Engineer: How can a small helical protein grip a surface that mixes glycine-rich strands with aromatic rings and charged loops? That is the problem posed by a ricin B lectin domain-containing protein from Kitasatospora.

The target sequence is: MALGSRTAAAVLGLGLALTVGVPTAGASSSRPYPDVISLGSNTGHCLEIALGDRTNGATARQWDCWYGTNQRWSVAAGPAGSLVNVSTGKCLEVPLGDHNNGTTVRQWDCWGGPNQKWDWTHIPGAGYTLRNADSGKCLEIALGNYSNGAPGRQWDCWSGDNQDWFPLG

The starting minibinder, 63 residues long, is: MSPEQRRFWIRLLEALLRSRGLLDDPSFDKRAFYRFAIAEYERTGRMRPRRVVDAYLAEQAAR

Folding the sequences together gives this model.
């Protein structure tokens, strides 16, 4: 019954989080999902940039998942913490300094700023929140909006289902 | 539900079952769950993965 210092020393080095999601697993690659993913929304859609739109400022939006490269995001191709659209090579961002609820998220040339960094937090028994490092706000689709084309936006993190994202390989 | 919507729905539910430790649980009947989840989508028109998993588990516990 003693889980003493041995547990603390050997196991806790990387593993004791006894946490699914986990210190041991987290230490080396840290992610339980691959480097290229689709982001599944709680409304049954994928976050995308519209097919063929390579412009800075193009809105990220939800759409029926068909897994085209415009619906694929690399967590590894760009600066640390970025999400790079596979089709366009651009980063998901909130405009730098925009801390308002409701601001749509967009793509922009990757430059490594905090507005292009997303902190992932696992929701036990669900998916992840993605919090923008500049604004401190969470990526969401507006509550109750099931339409193709609904914009991704930032909003105060409140743990609602509409802020729950599923990285799909 | 189109075949592509069905594949997407199943993959989304799979991610959620994995998060809950149910995906590899031999006592969890995934096929029965997926049928339940497809039926719920056909009834409601909505993919609410947390709610569908919670409803299924509550129904199983009531047996």
């Amino acid at each position: 019954m003693a889980l003493g210092s041995r547990t603390a020393a050997a196991v806790l080095g990387l593993g004791l989080a006894l946490t699914v999601g986990v210190p041991t697993a987290g230490a080396s690659s840290s992610r339980p999902y691959p480097d290229v993913i689709s982001l599944g929304s709680n409304t049954g859609h994928c976050l995308e940039i519209a097919l063929g739109d390579r412009t800075n400022g193009a809105t990220a939006r939800q759409w029926d998942c068909w897994y085209g490269t415009n619906q694929r995001w690399s967590v590894a191709a760009g600066p640390a913490g970025s999400l790079v659209n596979v089709s366009t090579g651009k980063c998901l961002e909130v405009p730098l300094g925009d801390h308002n609820n409701g601001t749509t998220v967009r793509q922009w040339d990757c430059w490594g700023g905090p507005n292009q960094k997303w902190d992932w937090t696992h929701i036990p028994g669900a998916g992840y929140t993605l919090r923008n490092a500049d604004s401190g706000k969470c990526l969401e689709i507006a509550l109750g909006n099931y339409s193709n084309g609904a914009p991704g936006r930032q909003w105060d993190c409140w743990s609602g289902d509409n802020q729950d994202w599923f990285p799909l390989g | 539900m189109s075949p592509e919507q069905r594949r997407f729905w199943i993959r989304l539910l799979e991610a959620l079952l994995r998060s809950r430790g149910l995906l590899d649980d031999p006592s969890f009947d995934k096929r029965a769950f997926y049928r339940f989840a497809i039926a719920e989508y056909e009834r409601t028109g909505r993919m609410r993965p947390r709610r569908v998993v919670d409803a299924y588990l509550a129904e199983q516990a009531a047996r």

Analyst: Every structure and binding outcome here is a prediction, with no measurements behind it. The starting binder cannot be placed reliably on the target, so what its residues touch is unknown.

Engineer: Trial 1 makes three binder changes: F8W in helix 1, and R46M and R48F in a loop. What happens?

Analyst: Predicted affinity is lower than for the start, which remains the best design so far. A ring grows and two positive charges give way to hydrophobic groups, but without a dependable pose, no contact explains the loss.

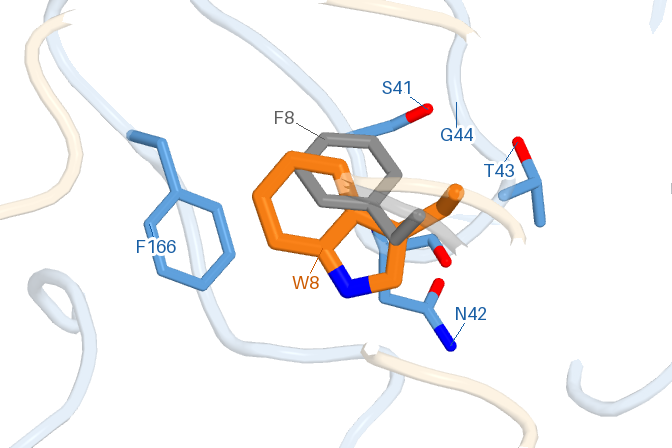
Binder change F8W near target S41, N42 and F166, with the old binder overlaid on the new pose, the old side chain gray, the new one orange and target residues blue. These views use one predicted model apiece and draw its polar contacts as dashes; the text counts only contacts that most of the models share.

Engineer: Trial 2 tries L12Y in helix 1. How does tyrosine compare with leucine?

Analyst: It is expected to reduce affinity. The binder's placement stays uncertain, so a poor fit for the larger, more polar ring is only a guess.

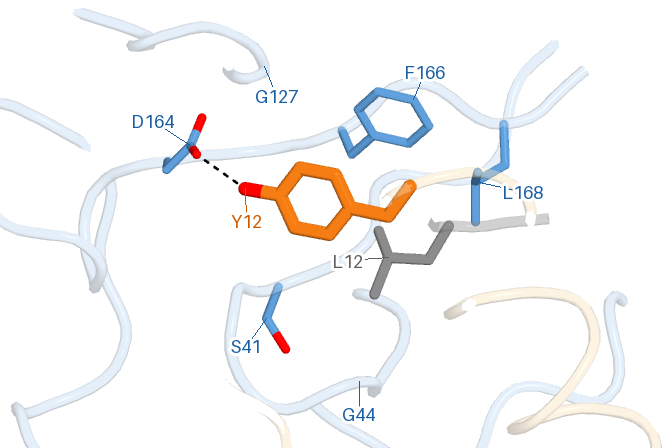
Binder change L12Y near target G127, F166 and L168.

Engineer: Trial 3 combines F8K and L16R in helix 1 with R51Q in helix 3. What follows?

Analyst: Together they are expected to hurt. Charging two hydrophobic positions could make helix 1 harder to bury, though there are no trustworthy contacts to check that against.

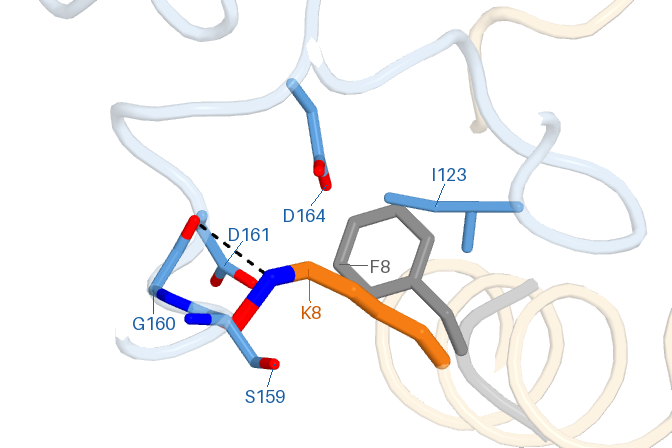
Binder change F8K near target I123, D161 and D164, with the old binder overlaid.

Engineer: What about trial 4, where S19Q lengthens a polar side chain in helix 1?

Analyst: Predicted affinity drops. Glutamine can reach more distant hydrogen-bond partners than serine, but the complex is too uncertain to reveal a cause.

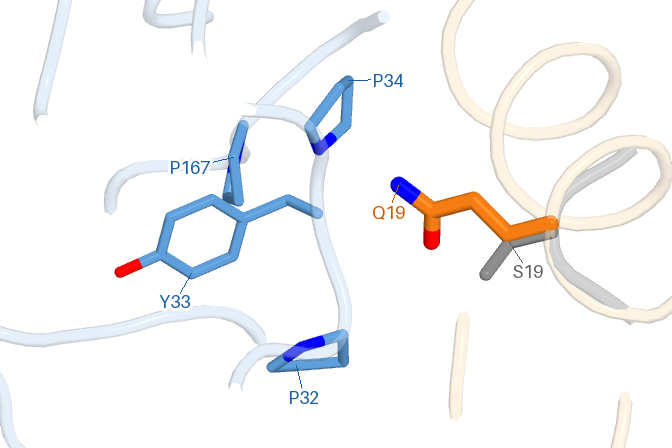
Binder change S19Q near target P32, Y33 and P167, with the old binder overlaid.

Engineer: Trial 5 joins L12Y and S19N with the loop change M47P. How does that fare?

Analyst: It is expected to reduce affinity, and no clear binding mode emerges. L12Y is already unfavorable alone, and proline restricts the backbone, but the three effects cannot be separated.

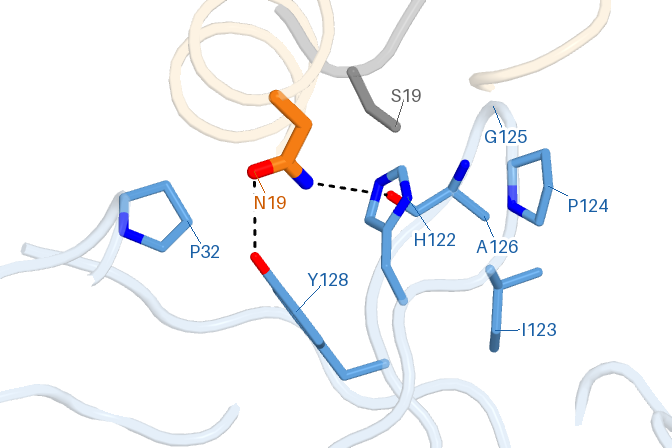
Binder change S19N near target H122, G125 and Y128.

Engineer: And S19T, R20L and M47E in trial 6?

Analyst: That set is expected to hurt. Helix 1 loses a positive charge while the loop gains a negative one. With the pose unresolved, it is unclear whether either matters.

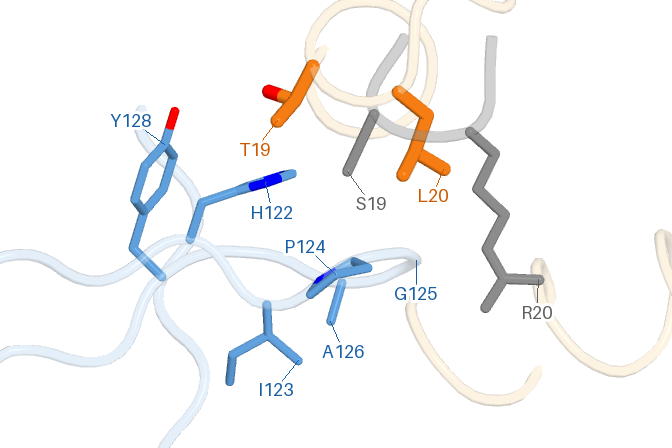
Binder changes S19T and R20L near target H122, P124 and G125.

Engineer: Trial 7 exchanges one basic residue for another in helix 3, R50K. Does it register?

Analyst: Predicted affinity is about the same, so the start is retained. Lysine may substitute adequately because it keeps the charge, although no partner can be assigned to it.

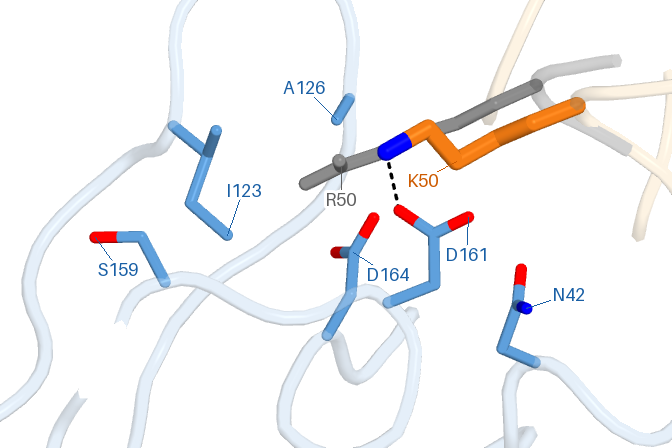
Binder change R50K near target S159, D161 and D164.

Engineer: Trial 8 makes the same exchange in the loop, R48K. What does it do there?

Analyst: There, predicted affinity is lower. Contacts remain undefined, but since the charge is preserved, arginine's reach or its flat hydrogen-bonding group may matter.

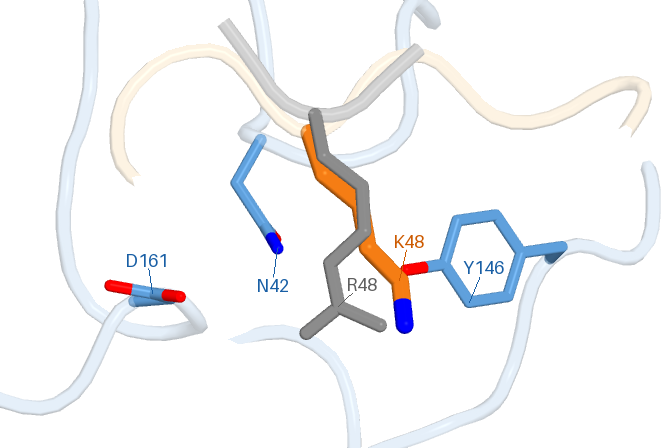
Binder change R48K near target N42, Y146 and D161.

Engineer: Trial 9 has R11W in helix 1, R46T in the loop and P49N in helix 3. What is the result?

Analyst: The combination is expected to reduce affinity. It removes two charges and a rigid proline, and yields no credible pose that would tell those effects apart.

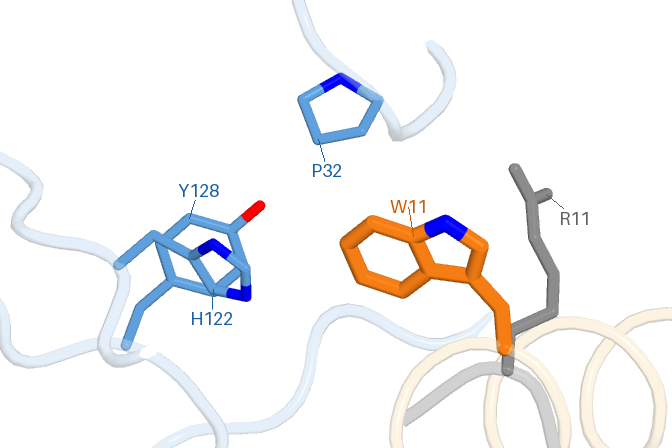
Binder change R11W near target P32, H122 and Y128, with the old binder overlaid.

Engineer: How does R50N do alone, in trial 10?

Analyst: It is expected to hurt. Since lysine is tolerated, this position may prefer length or positive charge, an inference made without reliable contacts.

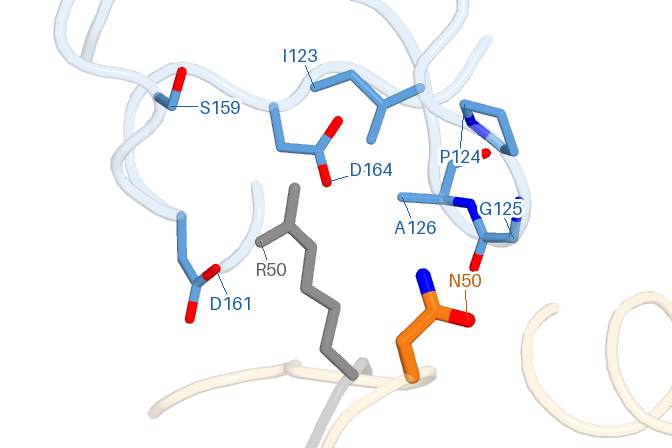
Binder change R50N near target A126, D161 and D164.

Engineer: Trial 11 puts F8R, L12W and S19E into helix 1. What comes of that?

Analyst: Predicted affinity falls. Two new charges and a bulky ring may be hard to accommodate, but where the helix sits is still unknown.

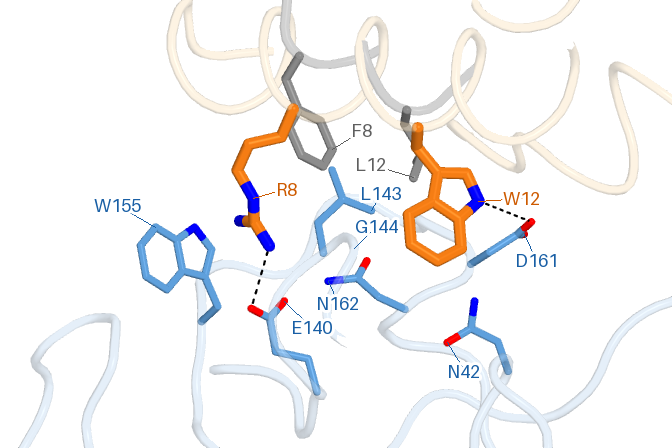
Binder changes F8R and L12W near target E140, W155 and D161, with the old binder overlaid.

Engineer: And trial 12, with L16E, R46E and M47L?

Analyst: These are expected to reduce affinity. The binder gains two acids, one replacing a leucine that could support packing. The modelled complex is too doubtful to confirm that explanation.

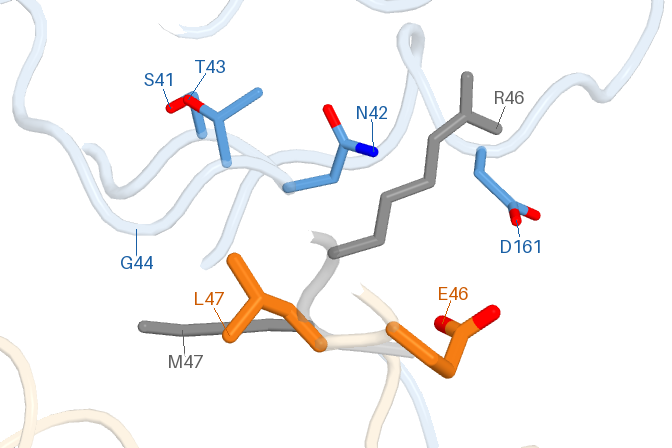
Binder changes M47L and R46E near target N42, G44 and D161, with the old binder overlaid.

Engineer: Trial 13 adds hydrophobic bulk through F8W, S19I and R50F. What is the effect?

Analyst: Predicted affinity is lower, and the binder finds no definite position. Losing the charge at binder position 50 may contribute, as with R50N.

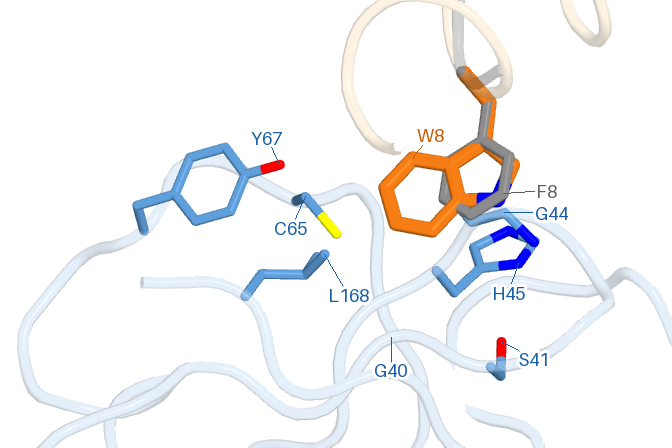
Binder change F8W near target G44, C65 and Y67, with the old binder overlaid.

Engineer: Trial 14 changes only a leucine, L16Q. How does it compare?

Analyst: Glutamine is expected to hurt. No contacts can be trusted, but arginine and glutamate here also appear in unfavorable variants, which suggests a preference for a nonpolar side chain.

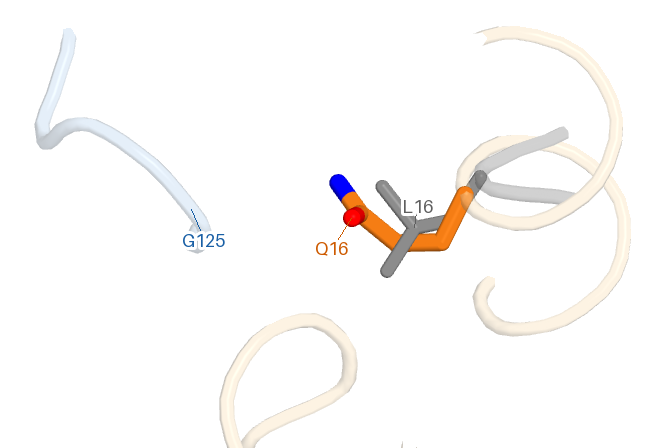
Binder change L16Q near target G125, with the old binder overlaid.

Engineer: Trial 15 pairs F8R and R20K in helix 1 with Y56F in helix 3. What happens?

Analyst: Predicted affinity declines. F8R is the most drastic change chemically, but with an uncertain pose and two accompanying changes, it cannot be singled out.

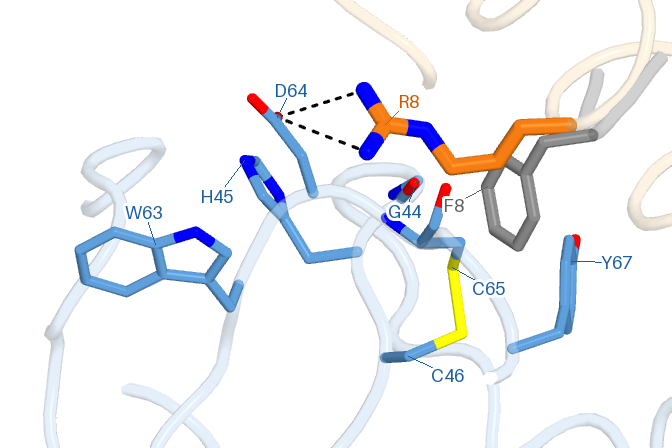
Binder change F8R near target W63, C65 and Y67.

Engineer: What does P49S do at the start of helix 3, in trial 16?

Analyst: It is expected to reduce affinity, leaving the start as the best design so far. No interface can be described, though proline may hold the junction of loop and helix in a useful shape.

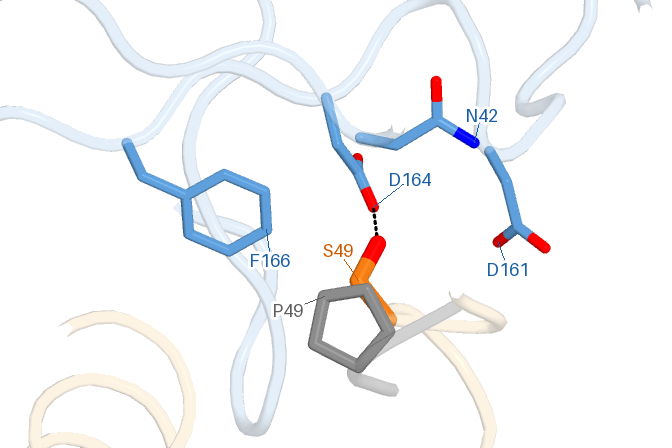
Binder change P49S near target N42, D164 and F166, with the old binder overlaid.

Engineer: Trial 17 tries F8T in helix 1. How does threonine compare with phenylalanine?

Analyst: Predicted affinity is much higher, and F8T is carried forward. The binder now adopts a well-defined pose, with its T8 resting against target C65 and hydrogen bonding to target Y67.

A plausible reading is that a small side chain lets helix 1 approach closely, while the hydroxyl supplies a polar partner for the tyrosine. The other residues tried here, tryptophan, lysine and arginine, are all much larger. Their results fit that idea, although each comes with other changes.

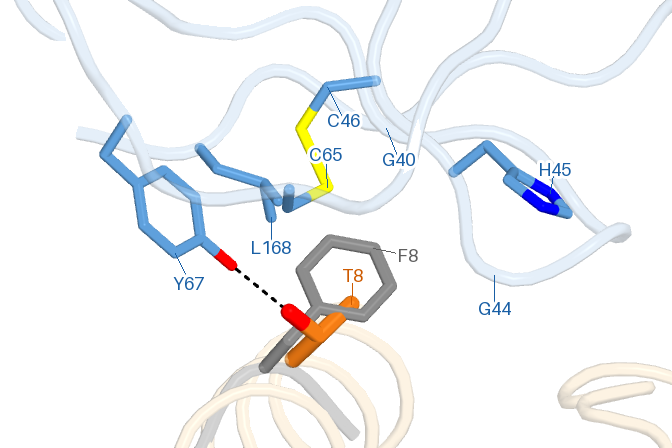
Binder change F8T near target G44, C65, Y67 and L168.

Engineer: Trial 18 adds S19N, R20E and V53F to that design. What do the old residues touch, and what follows?

Analyst: In helix 1, binder S19 hydrogen bonds to target H122 and to the backbone of target G125 and A126, lying against both. Binder R20 touches target G125 and bonds to its backbone. Binder V53, in helix 3, has no consistent target contact.

The set is expected to enhance affinity and becomes the best design so far. Binder N19 now sits against target H122 and Y128, hydrogen bonding to the tyrosine. Binder E20 takes over the bond to target H122, lies along target P124 and G125, and keeps a bond to that glycine's backbone. Binder F53 also reaches target G125.

Elsewhere, binder P49 trades target N42 for F166, binder R48 loses a hydrogen bond to target Y146, and binder R50 loses its salt bridge to target D161. Fuller coverage of the target's turn around G125 may outweigh those losses, since glycine leaves its backbone accessible to a ring. No single change can take the credit.

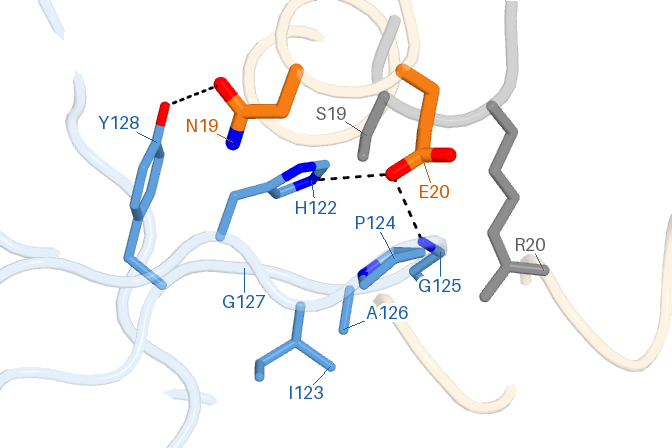
Binder changes S19N and R20E near target H122, P124, G125 and Y128.

Engineer: Which design is best overall?

Analyst: The one carrying F8T, S19N, R20E and V53F, with a confidently modelled interface and a far higher predicted affinity than the start.

Its sequence is: MSPEQRRTWIRLLEALLRNEGLLDDPSFDKRAFYRFAIAEYERTGRMRPRRVFDAYLAEQAAR

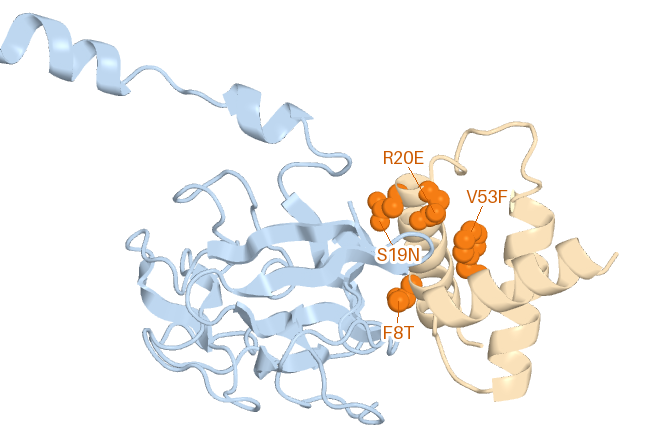
The whole final complex, with the target pale blue, the binder pale orange and side chains that differ from the start as orange spheres.

Engineer: So what does this target want from a binder?

Analyst: The predictions most clearly favor a small, hydroxyl-bearing threonine at binder position 8, beside target C65 and Y67. Binder R7 and R11 also lean on that tyrosine. Further along helix 1, they favor nonpolar side chains: binder L12, A15 and L16 gather around target F166, with L12 also reaching target L168.

Around the target's stretch from H122 to Y128, they favor hydrogen-bonding N19 and E20 with aromatic F53 on the binder, supported only as a set. The acidic patch suits positive side chains: binder R48 and R51 form salt bridges with target D161, and binder R50 with target D164.

On the binder, the predictions argue against large residues at 8, aromatic rings at 12, polar residues at 16, lysine at 48, replacing the proline at 49, and losing the charge at 50. Those cautions come from variants without a reliable pose, some with several changes, so they are less secure than the preference for threonine at 8.